The target is coproporphyrin ferrochelatase from Cytophagales.

Target sequence: MEIVRTWQTIPGIQFVSRFVEDELYLQTLVEVARPYVQKQAWDHYLFSYHGVPERQIYKGSCGDYCKINATCCATYTPQNQHCYRAQCFYNSRLLGERLGLRPDQYTTCFQSRLGKDPWIQPYADDLIRQLPKEGKKKVLAFSPAFVSDCLETTVEVGEAFKEVFLEHGGEQWELVPSLNVHPLWVKCLQEMVLRRSGN

Starting minibinder sequence: QERIYVPKETFKQLAKALIDRYEKNKSFSEDFLKKLKEMLDDLNKSDEDYVFSIIFDDDKNESILEFSDPDVYFRARLRRRR

Folding the sequences together gives this model.
């Protein structure tokens, strides 16, 4: 089995604005996550999305409303609805609400940074080192943008991030699997295929 | 264009769901239905490690179910019937 893709191409394609807030998509995420959330008490929840260079956000935003800071993506508005970073934060809020999490229990972050250009923040690499120092030693991680398991989920988040987290004082790290074959996800895909083809 | 990679079983269940819906409604071309059925027959007979994708082309109002290996791809295209 080979899921081969460039990290810059797939996350952007999978986060169309309709997709981010789709009811079946969100319901599927929650149902897949529920047994992991219920497995034990977690100190923190981490929603990790593929990062992109900041310059790509400016190219994709409508005008200058997206300022790529902690406050501009705190709300989801007609002005920022096409901004990838805002979509990720919105997706995290929708998922956190459905999981019954307070905003201080989860963090949105961006993985897979490469090169010297500024990339959208917060950086997942920094957070996995910092969380244990804040006493957050049991973390449940999510890869919501990756609807199928791949290298960026199972290896990067599931293994590499886990190793770094534990090395820096963490105690437990688990990754919620992607949607893969879930029946509600199949139904979501069916509705998308029909809608996107004018049927 | 947008592309979503899915596992083989997800692809097969999607194809079956579309066939069931299409048989009831007859709302799009029989070519798409025939292609989906051929794809499922091929996949049930083969152990090949294909990559499975759903592709959306909003400019053409077209959805595509595709499976492929490095050399070849097999596609079923869905467009609005007139």
């Amino acid at each position: 089995m080979e899921i081969v893709r460039t990290w810059q191409t797939i996350p952007g394609i999978q986060f169309v604005s309709r997709f981010v807030e789709d009811e079946l998509y969100l319901q599927t995420l929650v149902e897949v996550a529920r047994p992991y959330v219920q497995k034990q008490a977690w100190d923190h929840y981490l929603f990790s999305y593929h990062g992109v260079p900041e310059r790509q956000i400016y190219k994709g935003s409508c005008g200058d409303y997206c300022k790529i800071n902690a406050t501009c993506c705190a709300t989801y508005t007609p002005q920022n609805q096409h901004c990838y970073r805002a979509q990720c934060f919105y997706n995290s809020r929708l998922l956190g609400e459905r999981l019954g999490l307070r905003p201080d229990q989860y963090t949105t972050c961006f993985q897979s940074r490469l090169g010297k250009d500024p990339w959208i923040q917060p950086y997942a690499d920094d957070l996995i080192r910092q969380l244990p120092k804040e006493g957050k030693k049991k973390v449940l991680a999510f890869s919501p943008a990756f609807v199928s398991d791949c290298l960026e989920t199972t290896v990067e988040v599931g293994e590499a991030f886990k190793e770094v987290f534990l090395e820096h004082g963490g105690e437990q790290w688990e990754l919620v699997p992607s949607l893969n074959v879930h029946p509600l996800w199949v139904k979501c895909l069916q509705e998308m295929v029909l809608r996107r083809s004018g049927n | 264009q947008e592309r979503i990679y899915v596992p083989k079983e997800t692809f097969k269940q999607l194809a079956k769901a579309l066939i069931d819906r299409y048989e009831k409604n007859k709302s799009f071309s029989e070519d798409f239905l025939k292609k989906l059925k051929e794809m499922l027959d091929d996949l049930n007979k083969s152990d090949e490690d294909y990559v499975f994708s759903i592709i959306f082309d909003d400019d053409k109002n077209e959805s595509i179910l595709e499976f492929s290996d490095p050399d070849v791809y097999f596609r079923a295209r869905l467009r609005r019937r007139r």

All structures and outcomes here are computed predictions, and real binding may differ.

## Candidate 1

I4L+E62L+S63R is predicted to weaken binding greatly relative to the starting design, which remains the parent. In the binder's third strand, Ser63 rests against target Val193 and hydrogen-bonds to its backbone, whereas Arg63 finds no lasting partner, perhaps because it is too long. Binder Leu4 meets target Phe15, and Leu62 only grazes the target. The binder shifts, and its Ile54, Asp58 and Leu65 all lose contacts.

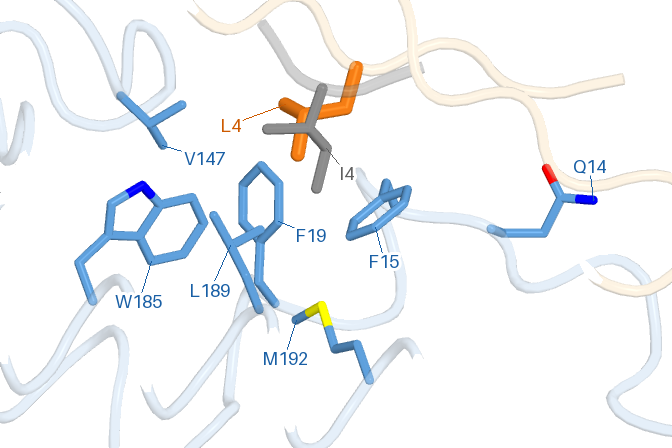
I4L (old side chain gray, new orange) beside target Gln14, Phe15, Phe19, Val147, Trp185, Leu189 and Met192 (blue). Dashes in these pictures mark polar contacts in a single prediction; some don't hold up in repeat predictions, and the text doesn't count them.

## Candidate 2

E2F+V6Y+T10N is predicted to impair binding severely. In the parent, binder Glu2 forms a salt bridge with target Arg196, Thr10 hydrogen-bonds to the backbone of target Asn180, and Val6 brushes target Ser148 and Leu189. Phenylalanine cannot form that bridge, but the candidate has no reliable placement, so the cause is unresolved.

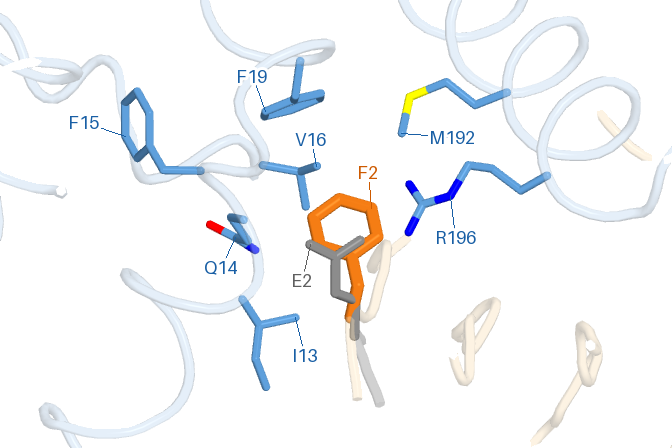
E2F overlaid on the parent's pose, near target Gln14, Phe15, Phe19, Met192 and Arg196.

## Candidate 3

S63A+F74A is predicted to strengthen binding and becomes the parent. Binder Ala63 gives up serine's hydrogen bond but stays against target Val193, suggesting that a small nonpolar group suffices. Position 74 has no lasting contact in either form. The binder shifts, losing its salt bridges to target Arg196, while its Phe56 meets target Arg18. Either replacement could be responsible.

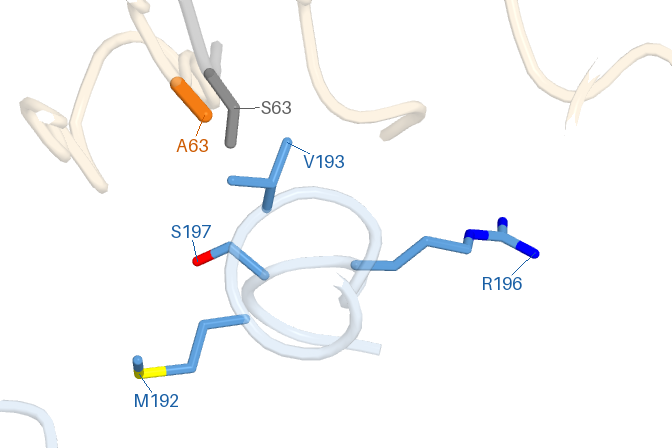
S63A beside target Met192, Val193, Arg196 and Ser197.

## Candidate 4

The pair F52I+I54V is predicted to improve binding and is carried forward. Both replacements shrink side chains in the binder's second strand, where position 52 remains unengaged and position 54 still skims target Val193. The benefit may be indirect: binder Ile4 now packs against target Trp185, and a like-charge approach between binder Arg81 and target Arg196 disappears.

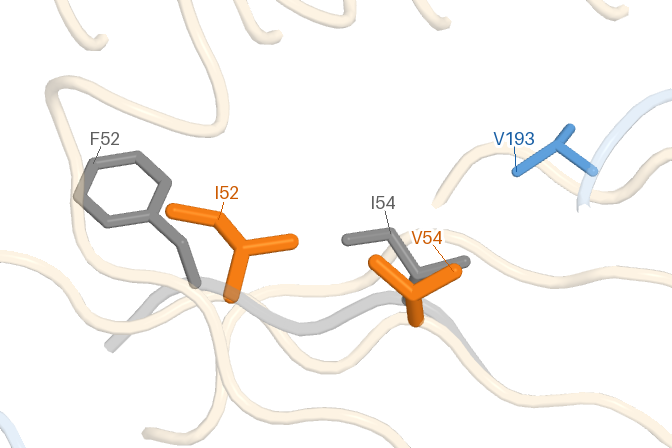
F52I+I54V, shown with target Val193.

## Candidate 5

F56Y+R80K is predicted to weaken binding, so the parent stays. Binder Tyr56 keeps phenylalanine's contacts with target Arg18, Met192 and Val193. In the binder's tail, Arg80 hydrogen-bonds to the backbone of target Met192 and Arg195, whereas Lys80 merely lies against target Arg196. Losing arginine's branched array of donors is a plausible cause, although the added tyrosine hydroxyl may also matter.

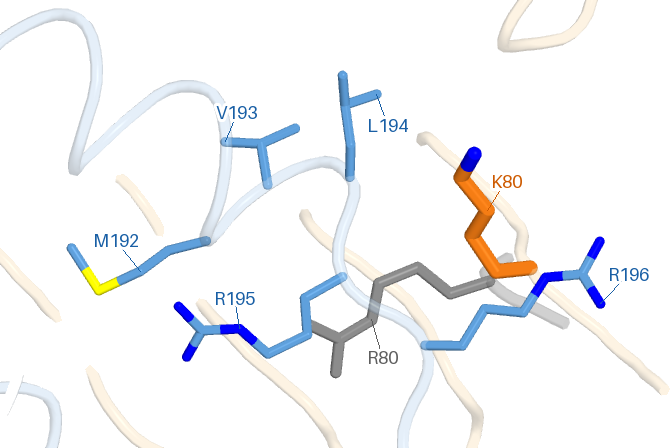
R80K beside target Met192 through Arg196.

## Candidate 6

Together, V51D+F67V+R81P are predicted to impair binding and are dropped. Binder Val51 lightly touches target Gln8 and Thr9, and Arg81 brushes target Arg196; their replacements hold no contact, nor does either residue at 67. Elsewhere, binder Arg3 and Arg80 each lose a hydrogen bond and Ile4 leaves target Trp185, suggesting a disturbance beyond the replaced sites.

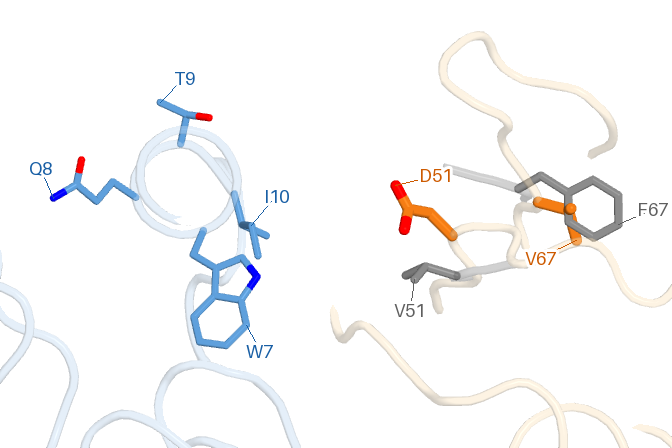
V51D+F67V, shown with target Trp7, Gln8, Thr9 and Ile10.

## Candidate 7

P7L+Q13E+R81P is predicted to strengthen binding and gives a new parent. In the loop before the binder's first helix, Pro7 packs only against target Ser148, while Leu7 also reaches Ile10 and Asn180. Binder Tyr5 gains a backbone hydrogen bond to target Ser148, and Thr10 settles against target Asn180. Binder Glu13 adds target Val181 to its contact with Val186, while Pro81 stays marginal. Leucine's longer reach and freer backbone plausibly help, though its share is not isolated.

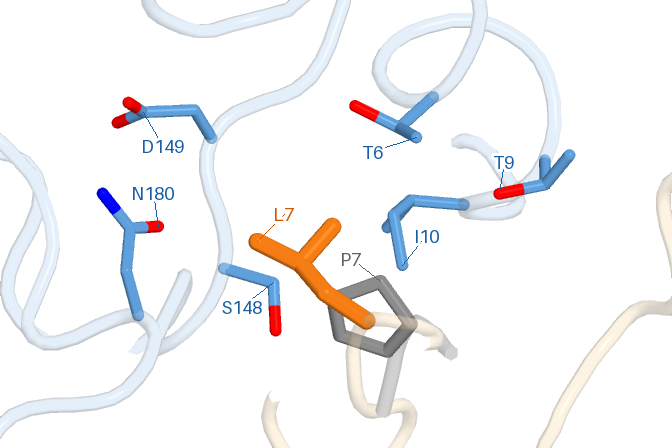
P7L among target Thr6, Thr9, Ile10, Ser148, Asp149 and Asn180.

## Candidate 8

L7P+L14I is predicted to weaken binding sharply and is not kept. Binder Pro7 again packs only against target Ser148, and the contacts just gained by Tyr5 and Thr10 vanish, which supports a role for Leu7. In the binder's helix, the β-branched Ile14 retains target Leu189 but loses Gln190, possibly adding to the cost. Binder Ile4 also parts from target Trp185.

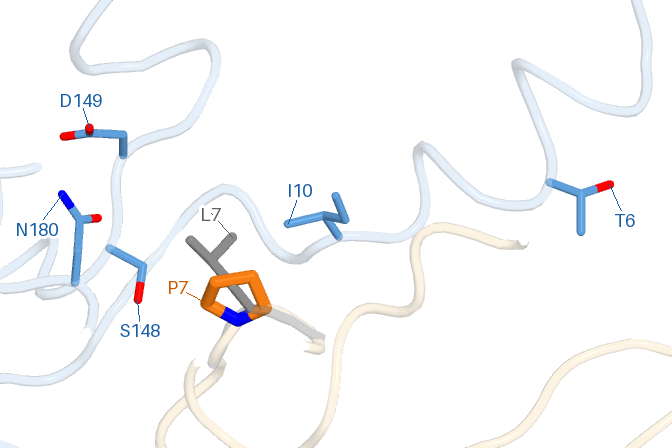
L7P among target Thr6, Ile10, Ser148, Asp149 and Asn180.

## Candidate 9

L7N+D47E is predicted to impair binding, leaving the parent in place. Binder Asn7 makes a backbone hydrogen bond to target Ser148 but loses leucine's packing against Ile10 and Asn180. Since the two side chains are of broadly similar size, the site appears to prefer a nonpolar one. In another binder loop, Glu47 loses the backbone hydrogen bond from Asp47 to target Arg5, which may contribute too.

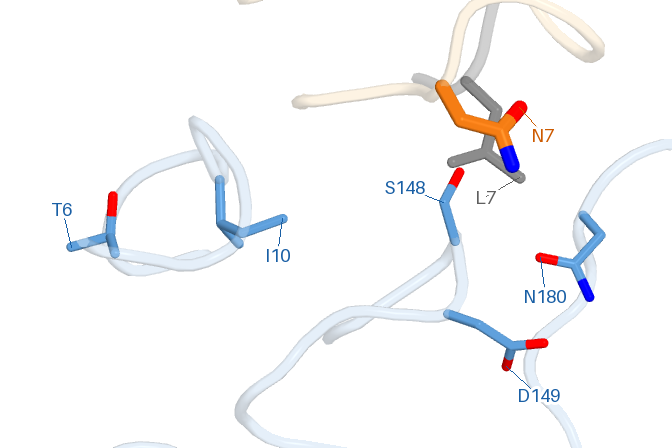
L7N among target Thr6, Ile10, Ser148, Asp149 and Asn180.

## Candidate 10

The combination E13I+R21S is predicted to weaken binding greatly and yields no trustworthy complex. On the parent's first helix, Glu13 lies against target Val181 and Val186, while Arg21 pairs with target Glu191 and leans on Leu194. Serine has neither the charge nor the length to imitate arginine, a likely liability that cannot be separated from the effect of Ile13.

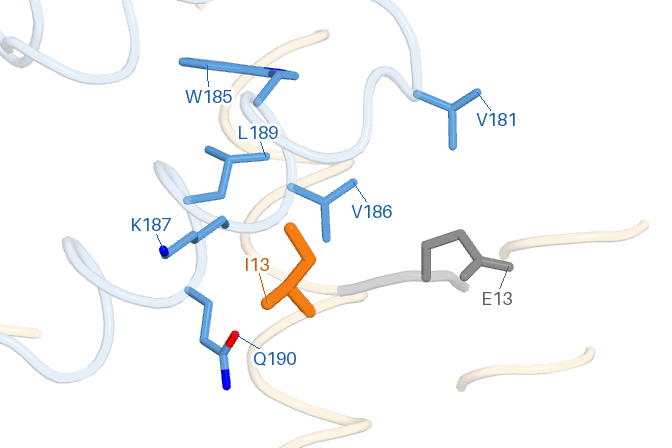
E13I overlaid on the parent's pose, near target Val181, Trp185, Val186, Lys187, Leu189 and Gln190.

## Candidate 11

F28Y+Y50F is predicted to impair binding severely, and the parent stands. Binder Tyr28 still meets target Leu194, and Phe50 loses only a glancing contact with target Thr9, which hardly explains so large an effect. Distant changes may matter more: binder Arg21 and Arg80 approach the like charges of target Arg196 and Arg195, respectively, and the binder's first strand loses contacts with target Trp185 and Gln14.

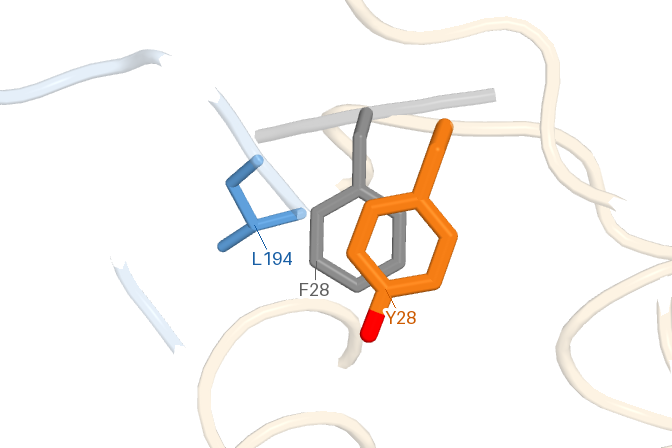
F28Y beside target Leu194.

## Candidate 12

R3Q+Y50F is predicted to weaken binding substantially, with no dependable pose. The parent's Arg3 bonds to target Gln14 through its backbone, which glutamine could also do, so the contacts offer little explanation. The recurrence of Y50F casts suspicion on the missing hydroxyl without proving its importance.

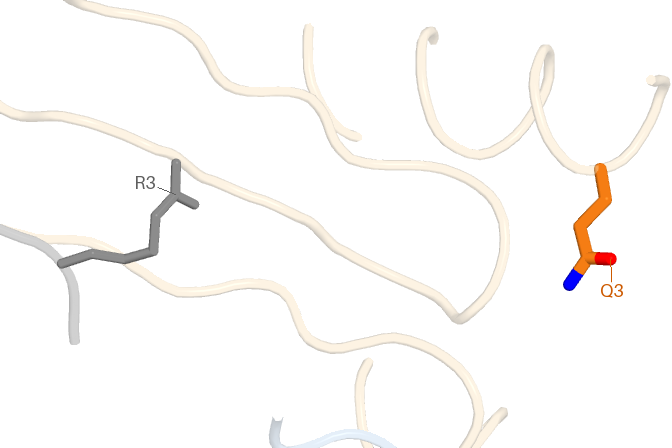
R3Q overlaid on the parent's pose, with no target residue close enough to draw.

## Candidate 13

E9K+Y50D is predicted to impair binding greatly, and the binder cannot be placed reliably. In the parent, Glu9 only skims target Val181, as Tyr50 does target Thr9. One replacement reverses a charge and the other trades an aromatic ring for an acid. Either might upset the electrostatics or the fold, but these faint contacts do not settle the matter.

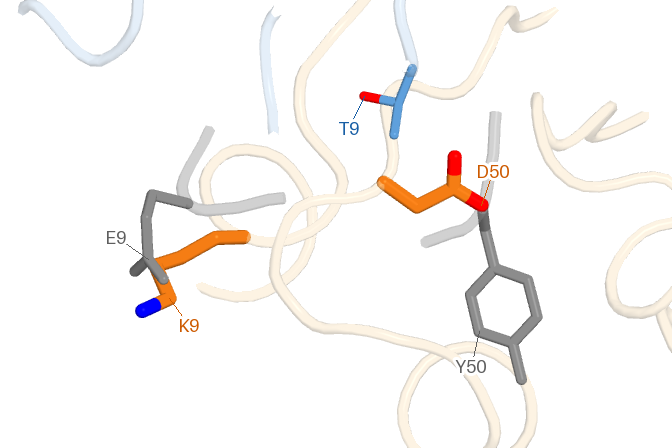
E9K+Y50D overlaid on the parent's pose, with target Thr9.

## Candidate 14

I4L+R80P+R82Q is predicted to weaken binding sharply, leaving the pose uncertain. The parent's Ile4 nestles among target Arg18, Phe19, Trp185, Leu189 and Met192, a largely hydrophobic site that may be sensitive to side-chain branching. In the binder's tail, Pro80 cannot donate the hydrogen bonds of Arg80, and Gln82 replaces a residue whose backbone bonds to target Arg196. Both ends of the binder may therefore suffer.

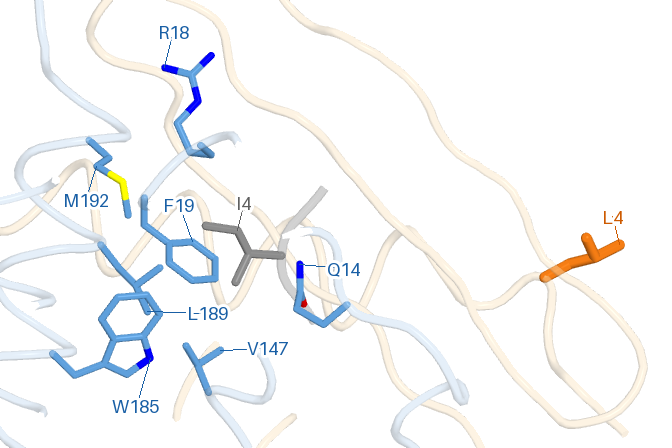
I4L overlaid on the parent's pose, among target Gln14, Arg18, Phe19, Val147, Trp185, Leu189 and Met192.

## Candidate 15

S27N+V51N+R82Q is predicted to impair binding. Binder Val51 packs against target Pro11, whereas Asn51 only grazes target Ile10, and binder Tyr5 loses its hold on that proline too. A polar amide probably suits the nonpolar ring less well. Binder Gln82 also loses the backbone hydrogen bond to target Arg196, while position 27 stays unengaged.

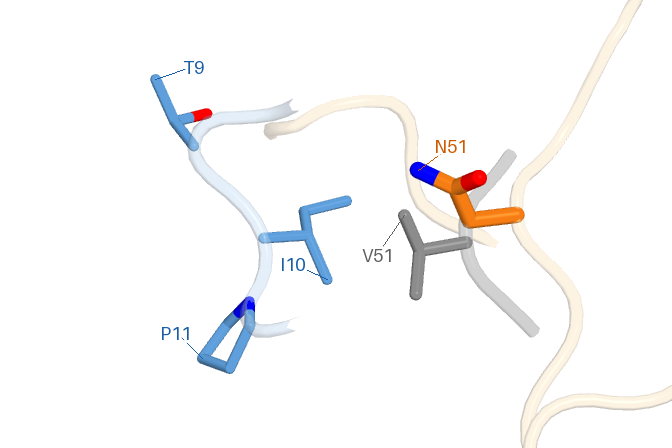
V51N beside target Thr9, Ile10 and Pro11.

## The resulting design

Candidate 7 is the best overall. It carries P7L+Q13E+F52I+I54V+S63A+F74A+R81P, a set predicted to strengthen binding greatly over the start, and its interface is modelled with confidence.

Final sequence: QERIYVLKETFKELAKALIDRYEKNKSFSEDFLKKLKEMLDDLNKSDEDYVISVIFDDDKNEAILEFSDPDVYARARLRRPR

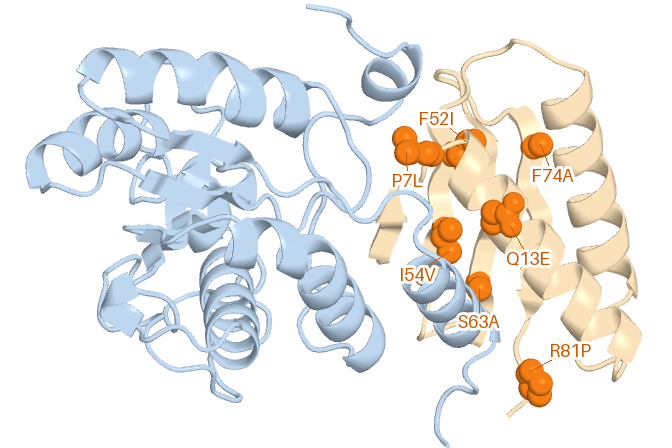
The final complex, with the target pale blue, the binder pale orange and side chains that differ from the start as orange spheres.

The predictions favor a binder that covers the target helix from Trp185 to Leu194 with nonpolar side chains: Ile4, Leu14, Leu18, Phe28, Phe56, Leu78 and a small Ala63. Beside this patch, they favor aliphatic residues against the target's loops, with binder Leu7 reaching target Ile10, Ser148 and Asn180, and binder Val51 meeting target Pro11.

Polar contacts complete the modelled interface. Binder Glu2 and Asp58 pair with target Arg18, Asp49 with target Arg5, and Arg21 with target Glu191. The binder's first strand makes backbone hydrogen bonds to target Gln14 and Ser148, while its Thr10 and Arg80 bond to the target's backbone.

The predictions disfavor proline or asparagine at binder position 7, polar residues at 51, arginine at 63, leucine at 4, and the loss of Arg21, Tyr50 or Arg80. Because every replacement is tested alongside others, these preferences are inferences, firmest where several candidates agree.